Nanobody substitutions against a Treponema leucine-rich repeat protein

The target was a leucine-rich repeat-containing protein from Treponema.

Target sequence: MKKNYLLLLFFFISFEIFAENVELKIILQDGIEYTESFDKDSKSITLVSKGNFRLKELTDIQGLEQFENLTNFCMYFFQYKGNYSFLKKIKNLKDLGLIRCGAETLNFLEDLTLLENCELELDFAKENQKSIETIDVNLEKLKYIKKITINNRMSHIPPFVKVKNKPELLLDTTNIKNLNKKDFKYAKQYSVIKSLNPNPQWYFEK

Starting nanobody binder, numbered sequentially: QVQLQESGGGLVQPGGSLRLSCAASGTTEKAQYMGWYRQAPGKERELVASIKLSGDPMYAESVEGRFTISRDNVKNTLYLQMNSLKPEDTAMYYCRDMTRFSWGQGTQVTVSS

Predicted starting complex, target first:
Amino acid sequence: MKKNYLLLLFFFISFEIFAENVELKIILQDGIEYTESFDKDSKSITLVSKGNFRLKELTDIQGLEQFENLTNFCMYFFQYKGNYSFLKKIKNLKDLGLIRCGAETLNFLEDLTLLENCELELDFAKENQKSIETIDVNLEKLKYIKKITINNRMSHIPPFVKVKNKPELLLDTTNIKNLNKKDFKYAKQYSVIKSLNPNPQWYFEK
Amino acid sequence: QVQLQESGGGLVQPGGSLRLSCAASGTTEKAQYMGWYRQAPGKERELVASIKLSGDPMYAESVEGRFTISRDNVKNTLYLQMNSLKPEDTAMYYCRDMTRFSWGQGTQVTVSS
């Protein structure tokens, strides 16, 4: 009988660790919202926009601060025009994916200081494409960056400056026809540049 | 390192069926989302179907009702059952770990009369 109490006590302690789920609130335009439930101890969260809400603009994601162990965060197919300030609620963000998500600039990356891996395929308005390709984005604070993937058909090497740690750059090179002087300046910051095309035509290695 | 290997592609007549498989290895942690993408010559790679760890699927409008995505979490394997195939379905099909950003090498599906 005494051994059964010890097993029950151990089970009580273990049960508290397994039982806690928390919610993210996804807030869309016109006051529409829904929730997604995750284990509080989750290391990764992936959000895929629901088909019947995909045409509604995302305005906020609430509750990310509840996930103390979260290091990987991915979003797919969200229409969005904000500055991604909610990402700062993720204290230990190391891996970021934004795939077919709206964005107006790349400058939201500048403060994601613990980022190690970043994969972007962003929906920019066409009138902003040239400025996105030419306005510098300062990655000086990204001291742990290892890999950047830009799956957008840019005409030039992304205008990132003060890149640390010699990361890999993976890039859709379909629209890059010739490299100019600024492209070579940007490119030298990487250990290697690889094409995302099925038949890569060039690499840059330093 | 998550590694993905597709199989099951081939040549099939319009109206036919194929079943694609994708074996995942290199991790014990299961991805929250897995997906099938396809890329036809000269076109952008597009999401065809995705499936949550719970088994909840989502489909592109162009394949809804004809394709069925599924996953076996014990075998760590993703499937795509493709029925009523059309010439427009001709593409290289890619498996993706949508949580960790991994891609397979692709398997060719060709639908030709």

All structures and effects here are computational: a prediction, not an assay, decided each outcome.

The first variant of the binder was Q32→E + R96→H + F101→Y. In CDR1, Q32 had grazed target S44 and T46. In CDR3, R96 had formed a salt bridge with target E119, and F101 had rested against target C74, L96, G97 and E119. In the prediction, the combination appeared to compromise binding severely. No reliable pose emerged, and the loss could not be assigned to one substitution.

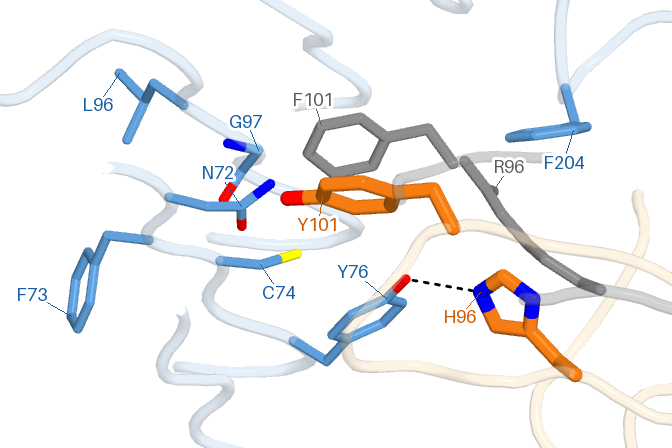
Binder F101→Y and R96→H near target C74, Y76, L96 and G97, with old side chains gray, new ones orange and target residues blue. The close-ups each come from a single predicted structure, whose polar contacts are dashed; the text follows the consensus of the predictions, so the two can differ.

Next came Q32→K + T99→Q. Binder Q32 had made only its light contacts, while T99 in CDR3 had hydrogen-bonded to target T46 and, through backbone, to target N72. This variant was predicted to bind far less avidly than the working design, still the starting sequence. Its placement was uncertain. Glutamine might have been too long for threonine's hydrogen bond, but position 32 had changed too.

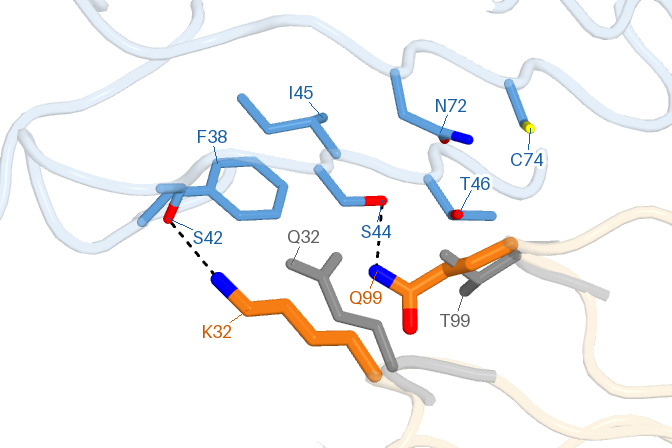
Binder T99→Q and Q32→K near target S44, T46 and N72.

In Q32→L + Y33→F + M58→N, binder Y33 in CDR1 had lain against target T46 and V48, and M58 in CDR2 against target V48 and R54. The computed strength of binding shrank sharply. Again there was no dependable pose, and the recurring change at binder position 32 was a suspect.

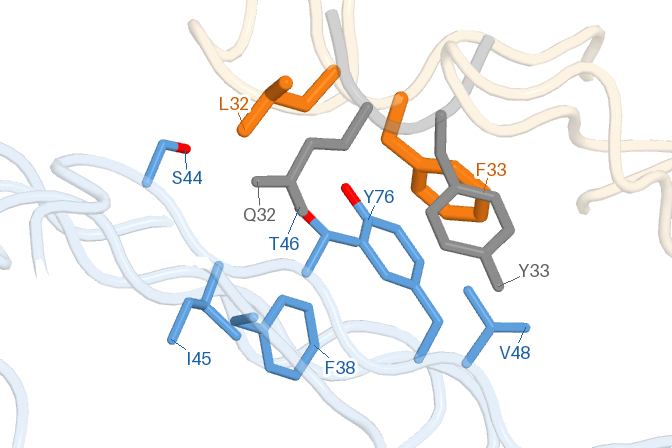
Binder Y33→F and Q32→L near target S44, T46 and V48.

Q32→I altered only the glutamine that brushed target S44 and T46. Checked in silico, it looked like a major downgrade, with no credible pose. The glutamine's faint contacts did not explain this. A branched, nonpolar side chain might have disturbed the shape of CDR1.

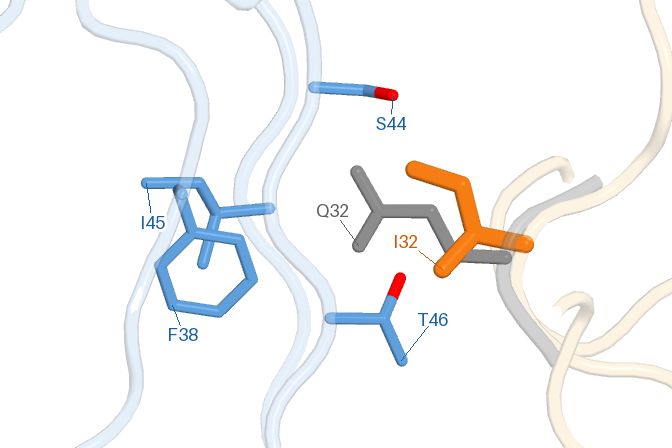
Binder Q32→I, overlaid on the earlier pose, near target F38, S44 and T46.

R96→V + T99→S replaced the binder's partner for target E119 and the threonine bonded to target T46 and N72. Swapped into the working design, the pair left predicted binding about the same, so it was not adopted. The pose shifted and binder V96 had no stable contact, but S99 kept both hydrogen bonds. A small hydroxyl side chain apparently sufficed at 99, and the salt bridge from 96 seemed dispensable.

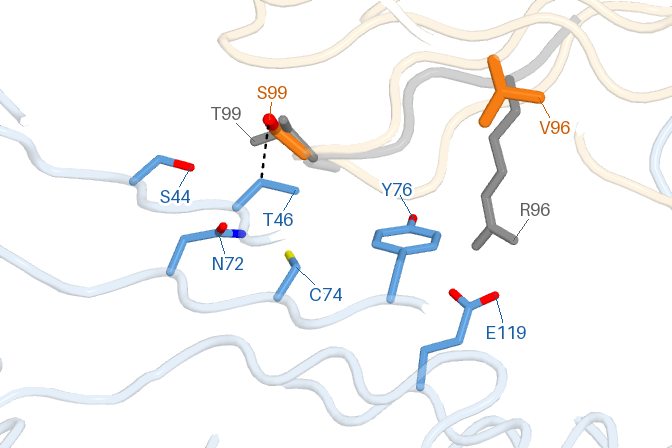
Binder T99→S and R96→V near target T46, N72 and E119.

M58→N alone replaced the methionine lying against target V48 and R54. The computed verdict was strongly stabilizing for binding, and this became the working design. The binder repositioned so that its N58, L47 and S50 all met target F53, while its Y59 gained a backbone hydrogen bond to target N52. The shorter, polar side chain probably let this face settle closer. The earlier loss with M58→N therefore likely came from the accompanying substitutions.

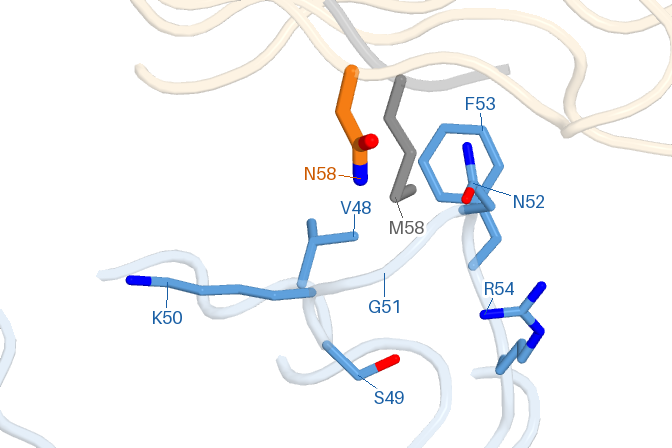
Binder M58→N near target V48, N52, F53 and R54.

Y33→Q + R96→L + F101→Y changed the binder's contacts with target T46 and V48, with target E119, and with the target patch around C74, respectively. The modelling suggested badly compromised binding. Binder Q33 kept its neighbours, L96 only skimmed target Y76, and Y101 hydrogen-bonded to the backbone of target G97. The pose moved, adding contacts such as a salt bridge from binder E44 to target R100, but giving up the packing on target F53. That exchange may have been costly.

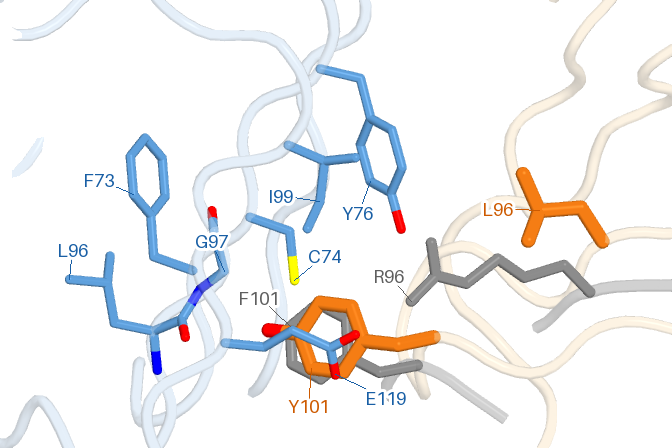
Binder F101→Y and R96→L near target C74, Y76, G97 and E119.

In Y33→F + K52→E, the binder's tyrosine had touched target T46 and V48, and its CDR2 lysine had paired with target E36. The variant was predicted to bind less avidly than the working design. Binder F33 retained the packing, E52 and D56 formed salt bridges with target K50, and N58 bonded to the backbone of target N52. These gains perhaps could not repay the loss of a positive partner for target E36, though the missing tyrosine hydroxyl could also have mattered.

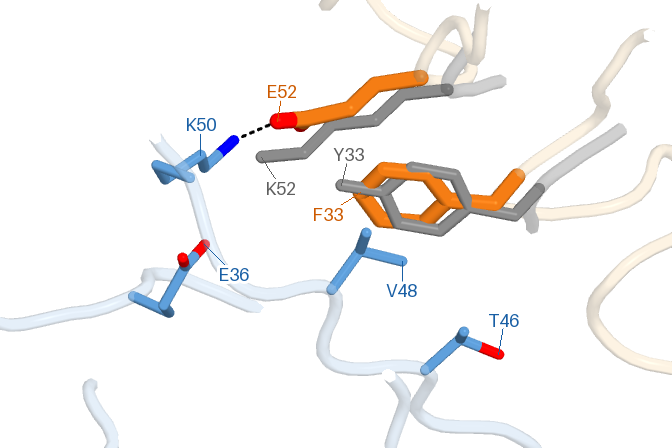
Binder Y33→F and K52→E near target E36, T46, V48 and K50.

R96→L + M98→F altered two CDR3 residues: the arginine paired with target E119, and a methionine that both packed against target Y76 and made a backbone hydrogen bond to it. Predicted binding strength fell steeply, and no trustworthy pose remained. Since valine had been tolerated at binder 96, a rigid ring crowding target Y76 was a plausible cause, although leucine could not be cleared.

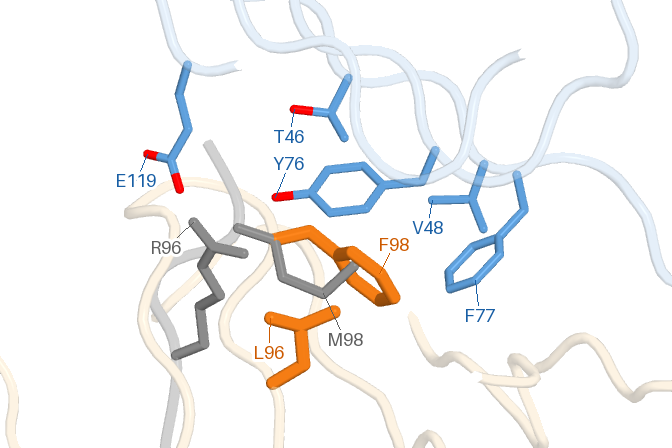
Binder M98→F and R96→L near target Y76, F77 and E119.

Y33→R + K52→R + N58→Q followed. The old binder residues had contacted target T46 and V48, target E36, and target F53, respectively. In silico this looked like an upgrade, and it became the working design. Binder R33 kept the packing while adding a salt bridge to target E36 and a hydrogen bond to the backbone of target T46. Binder R52 lay against target F38 and bonded to the backbone of target S37, and Q58 bonded to the backbone of target V48. Long polar side chains seemed suited to reaching the exposed backbone of these strands, though the credit could not be divided.

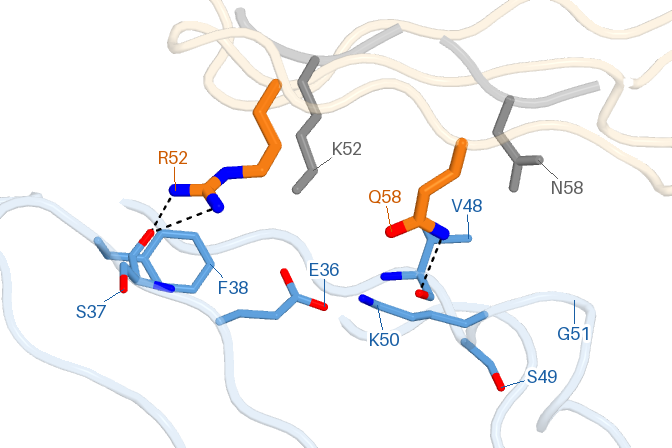
Binder N58→Q and K52→R near target E36, S37, F38 and V48.

In S50→T + F101→P, binder S50 in CDR2 had only just reached target V48, while F101 had covered target C74, G97, I99 and E119. Placed in the working design, the pair was predicted to impair binding greatly. No convincing pose was found. Proline could have bent CDR3 and uncovered that patch, but an effect of the threonine remained possible.

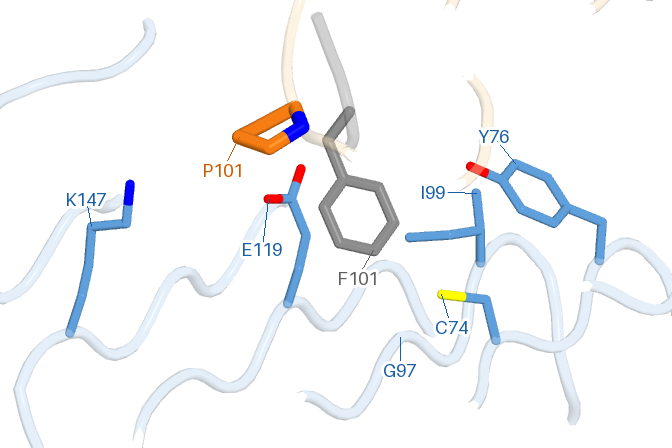
Binder F101→P, overlaid on the earlier pose, near target C74, G97, I99 and E119.

R96→K + F101→L replaced the binder's salt bridge partner for target E119 and the ring on the neighbouring patch. The computed verdict was neutral, and the working design stayed. Binder K96 merely brushed target Y76, while L101 still touched target C74, I99 and E119. Position 101 evidently did not need an aromatic ring.

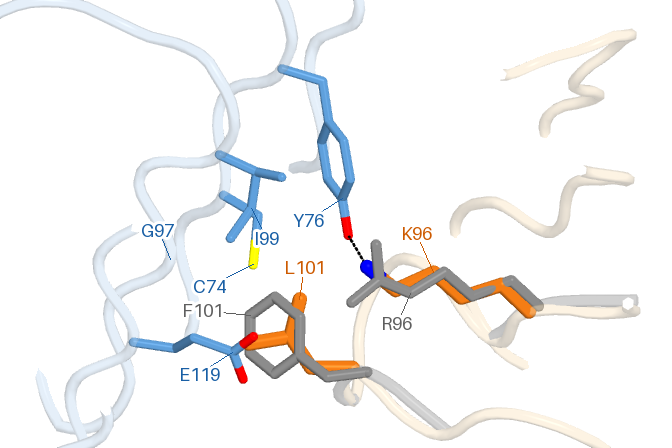
Binder F101→L and R96→K near target C74, Y76, I99 and E119.

P57→A + F101→R combined a CDR2 proline lacking any stable target contact with the phenylalanine covering target C74, G97, I99 and E119. The prediction indicated improved binding, and both substitutions joined the working design. Binder R101 kept that packing and added salt bridges to target D95 and E119. Arginine's hydrocarbon stem and charged tip plausibly suited a nonpolar patch edged with acids. Binder A57 made no lasting contact, but could have helped indirectly.

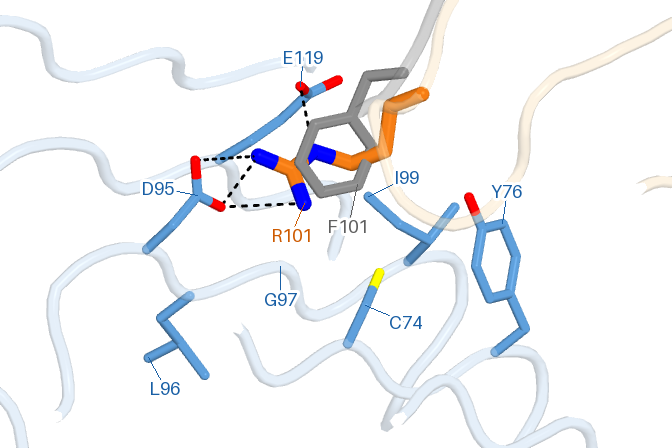
Binder F101→R near target C74, D95, I99 and E119.

R33→Y + R52→N + R101→E exchanged three binder arginines. R33 and R52 had by now both paired with target E36, and R101 with target D95 and E119. The variant was expected to bind much less avidly than the working design. It had no reliable pose, probably because the target's acids lost their partners and binder E101 brought a repelling charge.

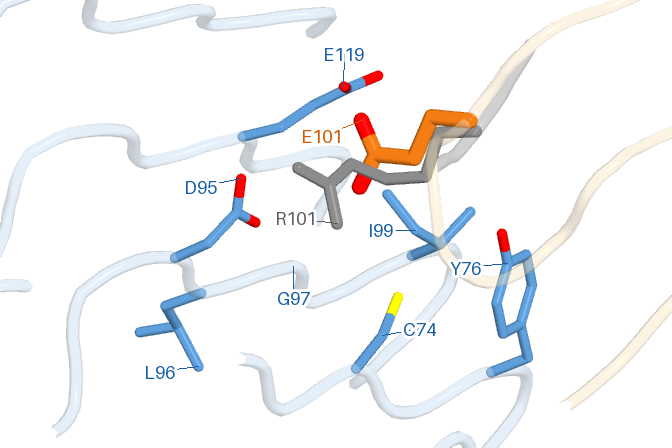
Binder R101→E, overlaid on the earlier pose, near target D95, I99 and E119.

In E29→F + T99→Y, binder E29 in CDR1 had grazed target K43, and T99 had hydrogen-bonded to target T46. The modelled strength of binding dropped greatly. In a shifted pose, binder F29 occupied the patch around target C74 and G97, and Y99 lay against target V48, Y76 and F77. Binder Q32 lost its packing on target F38 and S44, and Q58 its bond to target V48. The new rings seemed to find nonpolar surface at the expense of the established fit.

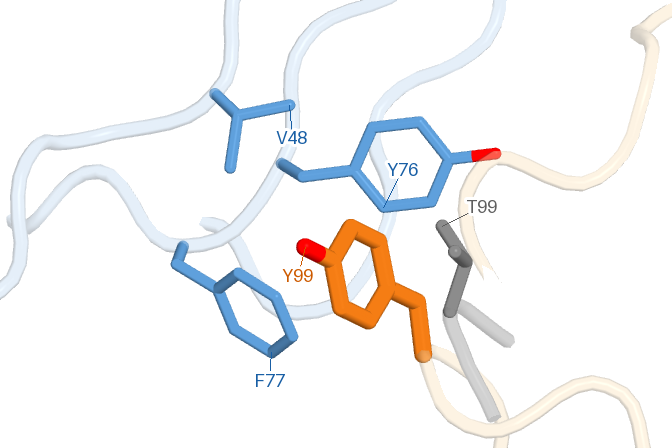
Binder T99→Y near target V48, Y76 and F77, with the old binder overlaid on the new pose.

Q32→F + R33→F + R96→N came next. Binder Q32 and R33 had both bonded to the backbone of target T46, with Q32 also touching target F38 and S44, and R33 pairing with target E36. Binder R96 had only light contacts with target Y76, I99 and E119. Checked computationally, this looked like a severe downgrade. No dependable pose formed, plausibly because phenylalanine side chains could supply neither hydrogen bonds nor charge.

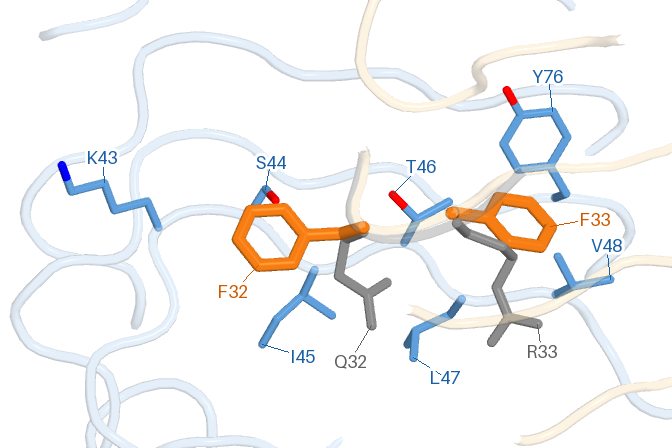
Binder R33→F and Q32→F, overlaid on the earlier pose, near target S44, T46 and V48.

The best design carried Y33→R + K52→R + P57→A + M58→Q + F101→R. It was predicted to bind far better than the start, with a confidently modelled interface.

Final sequence: QVQLQESGGGLVQPGGSLRLSCAASGTTEKAQRMGWYRQAPGKERELVASIRLSGDAQYAESVEGRFTISRDNVKNTLYLQMNSLKPEDTAMYYCRDMTRRSWGQGTQVTVSS

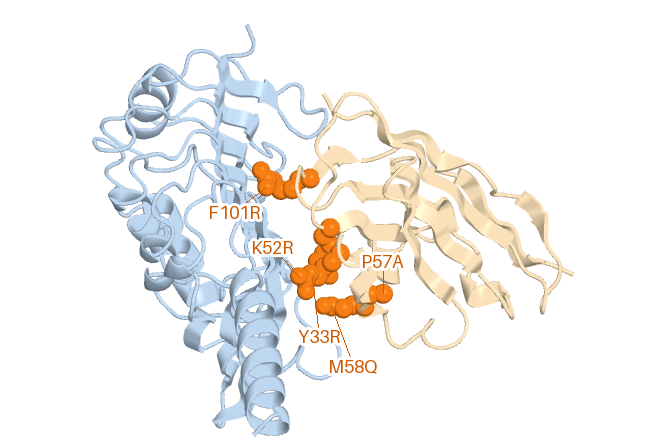
The final complex, with the target pale blue, the binder pale orange and side chains differing from the start as orange spheres.

Overall, the predictions favored a binder with long, positive side chains facing the target's acids: R33 and R52 at target E36, and R101 at target D95 and E119, where it also covered target C74, G97 and I99. They favored an amide at binder 58, glutamine at 32, and a small hydroxyl side chain at 99 for target T46. Binder M98 against target Y76 and framework L47 against target F77 completed the interface, while position 96 tolerated valine or lysine in the combinations tried.

The predictions argued most consistently against replacing binder Q32. With less certainty, since these came in combinations, they disfavored acids at binder 52 or 101, proline at 101, and larger side chains at 98 or 99.